Mutations in an antibody Fv modeled against a Rhodobacterales protein

The target is an aromatic-ring-hydroxylating dioxygenase alpha subunit C-terminal domain-containing protein from Rhodobacterales.

Target sequence: MLVNSDALFPYPIEPGTRIVPEVTMRFPYRWWLNSELRLTADPEVRAAAFDLICISQDEDPPGTLPTNEEMLARMSGFTLDEWLRLMRRDPSPLHGWELANCGARGIRHYHPVCLRIAQEALSGDATP

Starting Fv, with heavy (HC) and light (LC) chains each numbered sequentially: VH: QVQLQQWGAGLLKPSETLSLTCGVYGEFFKGFTWSWVRQPPGKRLEWIGEINRSGWTLYHPSLKSRVTISLDMSKNQFSLNLTSVTAADTAVYFCARRDASGDYWSGPWGQGTLVTVSS VL: DIQMTQSPSFVSASVGDRVTITCRASQGKDNELAWYQQKPGKAPKLVIYAADKLESGVPSRFSGSGSGTEFTLTISSLQPEDFATYYCQHDYVYTSFGQGTKLEIK

All structures here are computer models, and the binding outcomes are predicted from them rather than measured.

The first mutant combines HC G31D and LC Y94F. HC G31 hydrogen-bonds through its backbone to target D90, and LC Y94 grazes target L84. Predicted affinity falls, so the starting Fv remains the working design. HC D31 keeps the backbone bond and adds one to target H95, while LC F94 grazes target R88. However, HC R98 loses its bond to the target R88 backbone and HC A100 stops packing against target R89 and D90, losses in CDR-H3 that may outweigh the gain.

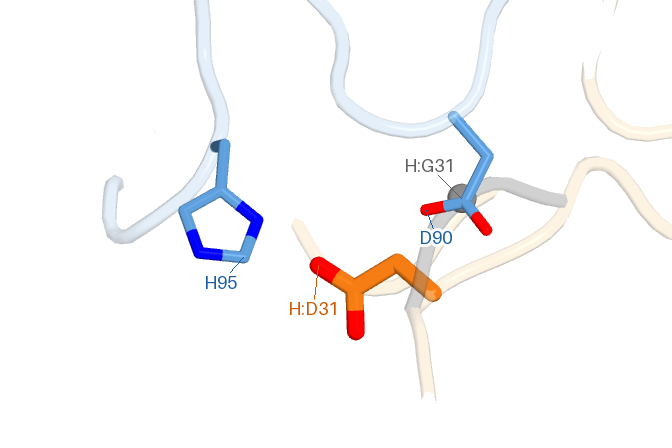
HC G31D near target D90 and H95, with the old binder overlaid on the new pose, the old side chain gray, the new one orange and target residues blue. Throughout, dashed lines are the polar contacts of just the one model drawn; a bond that most other predictions lack is treated as absent in the text.

HC T57N is paired with LC D30E. HC T57 has no stable target contact, and LC D30 only brushes target R85. This mutant ranks lower than the working design. Neither new side chain settles against the target, and the bond from HC R98 to the target R88 backbone disappears. The contacts do not show which mutation is responsible.

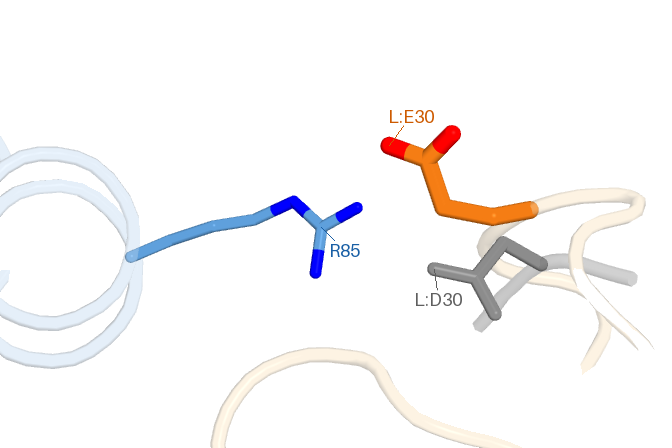
LC D30E with target R85.

HC R98Y changes a CDR-H3 arginine that bonds to the backbone of target R88 while sitting close to its positive charge. Predicted affinity rises, and the mutant becomes the working design. HC Y98 packs against target R88, as framework residue HC W47 now does. HC A100 gains a backbone hydrogen bond to target R89, although HC R53 stops packing on target D90. The likely benefit is that charge repulsion gives way to an aromatic ring, a good partner for arginine's flat, positive end.

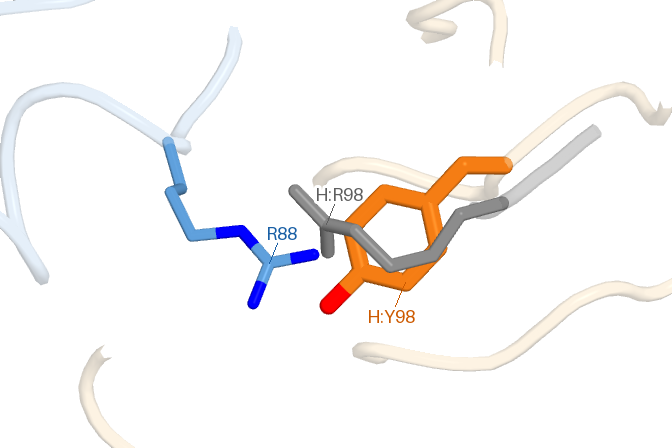
HC R98Y with target R88.

LC Y92F removes the hydroxyl from a CDR-L3 tyrosine that lies against target D81 and R85. The mutation is predicted to be harmless but brings no gain, and is not kept. LC F92 still packs on target D81 and bonds through its backbone to target R85, suggesting that the hydroxyl contributes little.

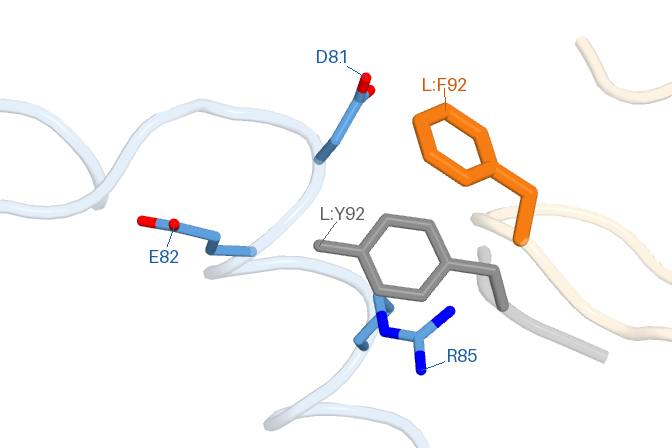
LC Y92F with target D81, E82 and R85.

HC A100W and LC Y92W introduce tryptophans in both CDR3 loops. HC A100 nestles against target R89 and D90, with a backbone bond to the former, and LC Y92 rests on target D81 and R85. The pair is predicted to impair binding severely. No reliable docked arrangement emerges, so new contacts cannot be described. One or both indole rings may be too large for their sites.

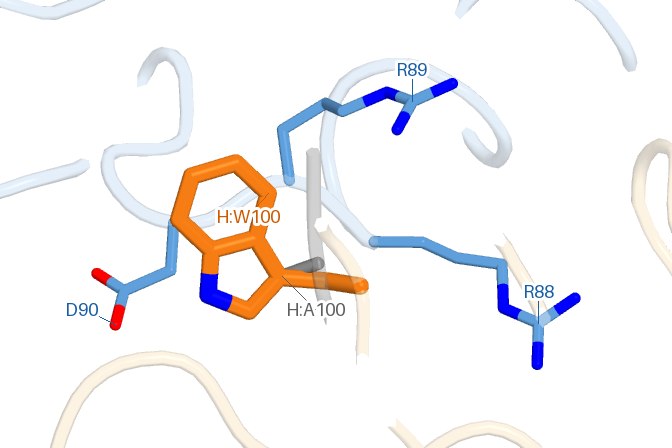
HC A100W with target R88, R89 and D90.

LC V93N replaces a CDR-L3 valine that packs against target D81 and L84 and makes a backbone bond to target R88. The mutant scores far below the working design. The pose shifts, with LC N93 keeping the backbone bond, packing on target L80 and hydrogen-bonding to target D81. HC R53 loses its salt bridge to target E36, and HC W47 leaves target R88. A polar amide probably cannot replace the valine's hydrophobic fit against target L84, and its new bonds come with a displaced interface.

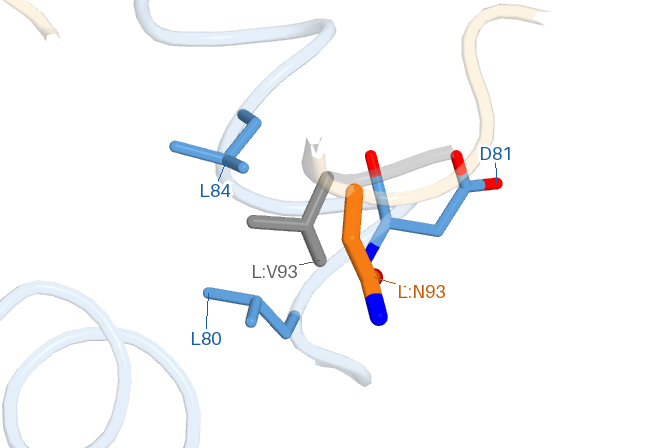
LC V93N with target L80, D81 and L84, the old binder overlaid on the new pose.

LC D30S and LC D91S remove two negative charges. LC D30 has no lasting target contact in the working design, whereas LC D91 forms a salt bridge with target R88. Together they are predicted to improve binding, and both are carried forward. LC S30 stays clear of the target and LC S91 only skims target R88, while HC E50, already paired with that arginine, now also packs against it. A second acid beside target R88 may be unnecessary and costly to bury, though neither mutation is tested alone.

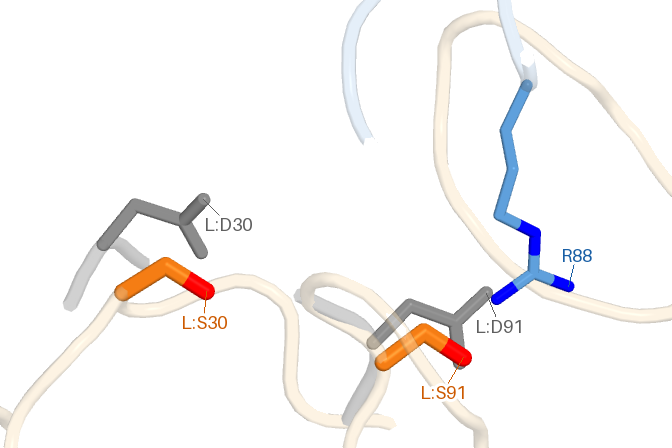
LC D91S and LC D30S with target R88.

LC S91Y is combined with LC V93N. The serine lightly touches target R88, and the valine sits against target D81 and L84 with its backbone bonded to target R88. Predicted affinity falls sharply. LC Y91 packs on target R85 and R88 and hydrogen-bonds to the latter, but the pose shifts and LC N93 again lies against target L80. HC G31 loses its bond to target D90, and HC W47 its contact with target R88. Since LC V93N has a similar effect alone, the tyrosine cannot be judged separately.

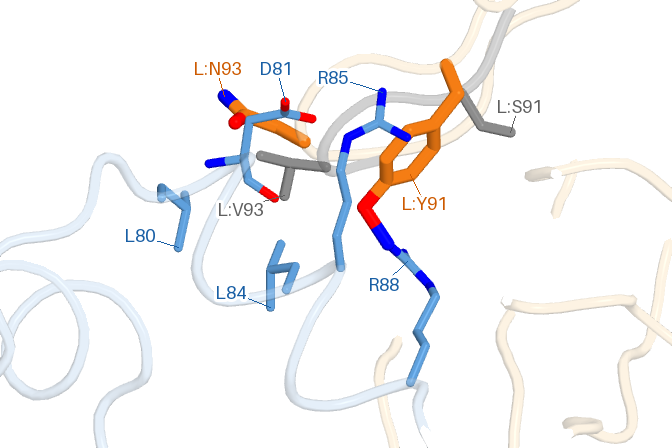
LC V93N and LC S91Y with target L80, D81, L84, R85 and R88, the old binder overlaid on the new pose.

HC F32Y and HC W56R alter two aromatic residues. HC F32 grazes target D90, while HC W56 in CDR-H2 covers target L84, M87 and R88 and hydrogen-bonds to target E69. The combination is predicted to be harmful. HC Y32 remains marginal. HC R56 forms a salt bridge with target E69 and still touches target M87, but no longer packs on target L84 or R88, and HC W47 also leaves target R88. The salt bridge probably does not repay the loss of the broad indole surface.

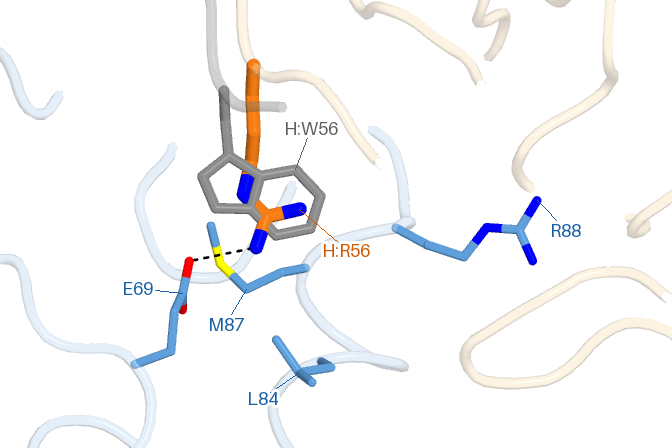
HC W56R with target E69, L84, M87 and R88.

HC F29Y adds a hydroxyl to a CDR-H1 residue with no persistent target contact. The mutant ranks level with the working design and is set aside. The tyrosine also stays away from the target, which likely explains the neutral result.

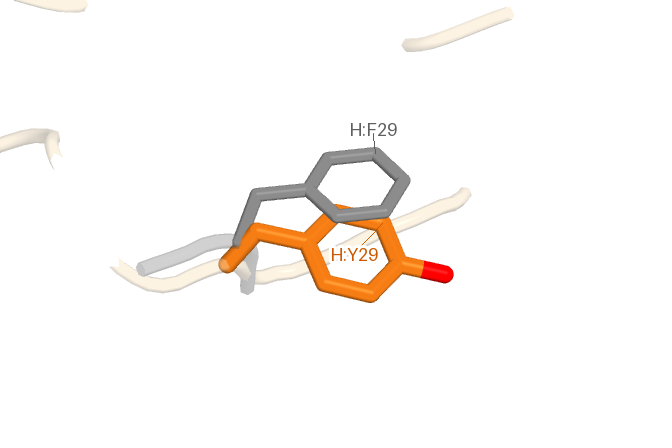
HC F29Y, with no target residue near enough to draw.

HC S101G comes with LC V93F. HC S101 brushes target R89, and LC V93 makes its contacts with target D81, L84 and R88. This mutant ranks far lower, and the complex cannot be modeled with confidence. Phenylalanine may overfill the valine's site, in keeping with that position's sensitivity to asparagine, but glycine could also loosen CDR-H3.

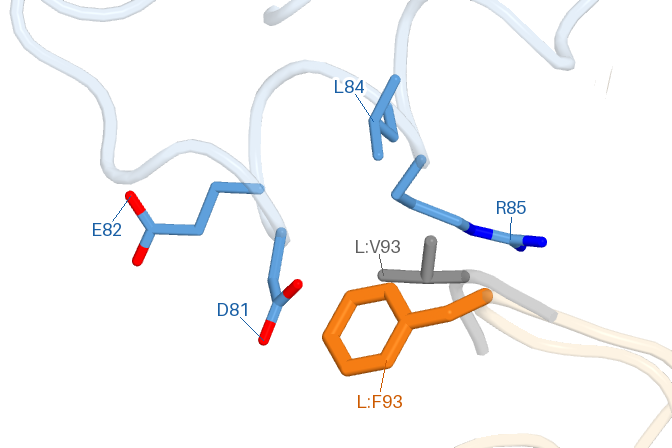
LC V93F with target D81, E82, L84 and R85.

HC L58Y and LC Y92W each enlarge an interface side chain. HC L58 lies against target L84 and R88, and LC Y92 against target R85. Predicted affinity falls steeply, again without a dependable pose. Both mutants carrying LC Y92W behave this way, which casts suspicion on the tryptophan, although each has another bulky substitution that could be the cause.

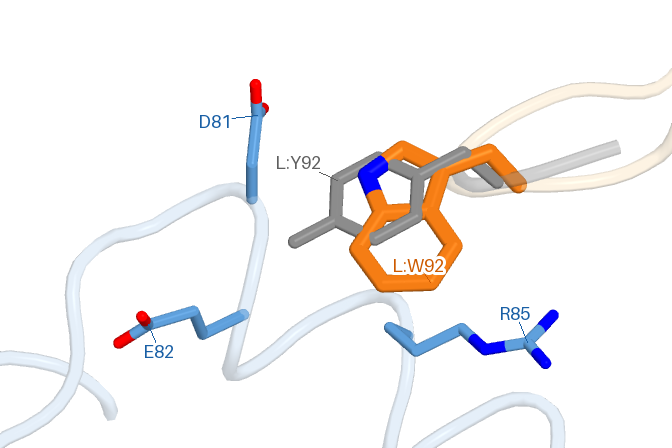
LC Y92W with target D81, E82 and R85.

HC S101N is paired with LC E32D. The serine makes only glancing contact with target R89, and the CDR-L1 glutamate has no regular target partner. The mutant scores above the working design and replaces it. HC N101 hydrogen-bonds to the backbone of target D90 and LC D32 grazes target R85, while HC E50 loses its packing on target R88 but keeps the salt bridge. The amide's longer reach to the target loop is a plausible reason, though the aspartate may contribute.

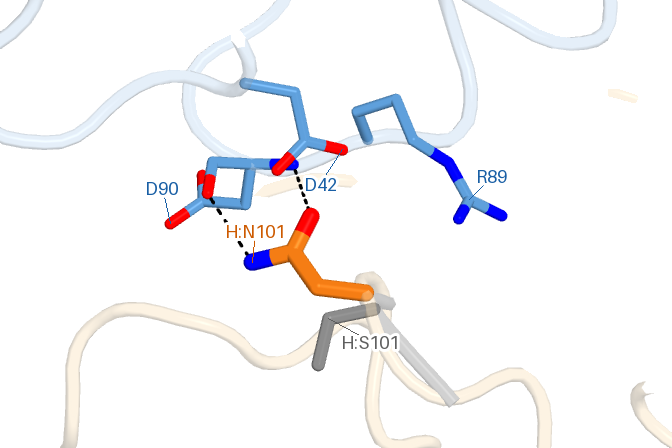
HC S101N with target D42, R89 and D90.

HC E50D and LC T95I change two partners of target R88, which forms a salt bridge with the glutamate and a hydrogen bond with the threonine. Predicted affinity is essentially unchanged, and neither is adopted. HC D50 retains the salt bridge, and LC I95 packs on the arginine in place of bonding to it. This may offset the packing lost by HC W47 and Y98 on target R88 and by HC A100 on target R89.

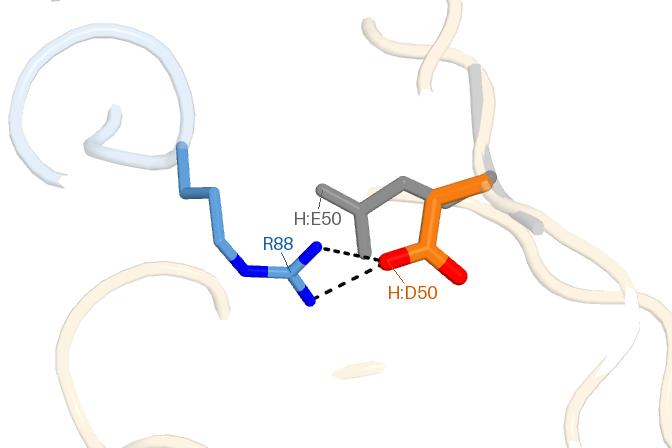
HC E50D with target R88.

HC N52Y enlarges a CDR-H2 residue that lightly touches target M87 and S92. It is predicted to impair binding. HC Y52 packs on target R88 and bonds to its backbone, but neighboring HC R53 loses its salt bridges to target E36 and D90, and HC W56 no longer packs on target R88. The ring seems to win its contacts by displacing more valuable ones.

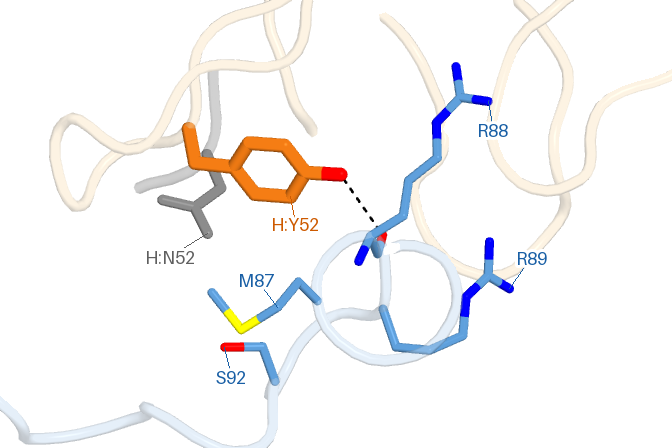
HC N52Y with target M87, R88, R89 and S92.

HC T33N is combined with HC D103Q. HC T33 skims target R88, and HC D103 in CDR-H3 forms salt bridges with target R85 and R89. The mutant scores about the same as the working design and is not retained. HC N33 bonds to the target R88 backbone, HC Q103 only brushes target R88 and R89, and HC A100 loses its backbone bond to target R89. Either the gains and losses cancel or the salt bridges are worth little.

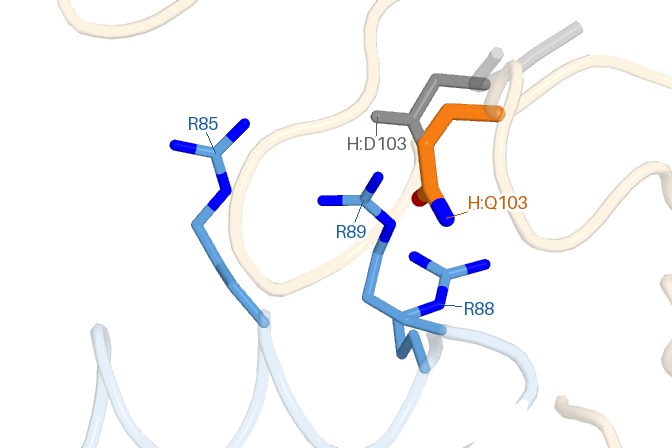
HC D103Q with target R85, R88 and R89.

HC D103S alone removes the same acid from target R85 and R89. It is predicted to be harmless, and the working design stays as it is. HC S103 has no stable target contact and HC A100 again loses its backbone bond, but HC N101 now packs on and hydrogen-bonds to target R89. The aspartate's salt bridges thus appear dispensable, perhaps because nearby residues compensate.

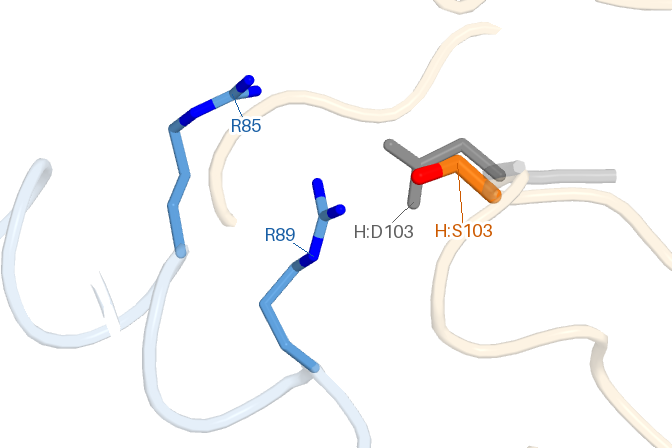
HC D103S with target R85 and R89.

The best design overall carries HC R98Y and S101N with LC D30S, E32D and D91S. It ranks far higher than the starting Fv, and its interface is modeled with confidence.

Final sequence: VH: QVQLQQWGAGLLKPSETLSLTCGVYGEFFKGFTWSWVRQPPGKRLEWIGEINRSGWTLYHPSLKSRVTISLDMSKNQFSLNLTSVTAADTAVYFCARYDANGDYWSGPWGQGTLVTVSS VL: DIQMTQSPSFVSASVGDRVTITCRASQGKSNDLAWYQQKPGKAPKLVIYAADKLESGVPSRFSGSGSGTEFTLTISSLQPEDFATYYCQHSYVYTSFGQGTKLEIK

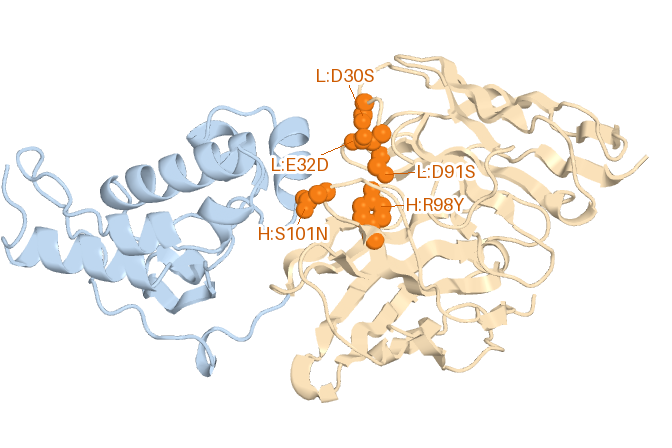
The whole final complex, with the target pale blue, the binder pale orange and side chains that differ from the start as orange spheres.

The predictions favor a binder that surrounds target R88 with aromatic residues (HC W47, W56 and Y98), HC L58 and an acid at HC 50, without a competing positive charge at HC 98. At target D81 and L84 they favor a compact hydrophobic valine at LC 93, flanked by serine at LC 91 and tyrosine or phenylalanine at LC 92. The target loop at R89 and D90 is met by the small HC G31 and A100 and an amide at HC 101, while HC R53 bridges target E36 and D90.

Not every salt bridge appears necessary, since the acids at LC 91 and HC 103 can be given up. The predictions argue against asparagine at LC 93 and tyrosine at HC 52. Less certainly, because these come only in pairs, they also disfavor arginine at HC 56 and larger aromatic side chains at HC 58, HC 100, LC 92 and LC 93. New contacts tend not to help when they disturb those already holding the target.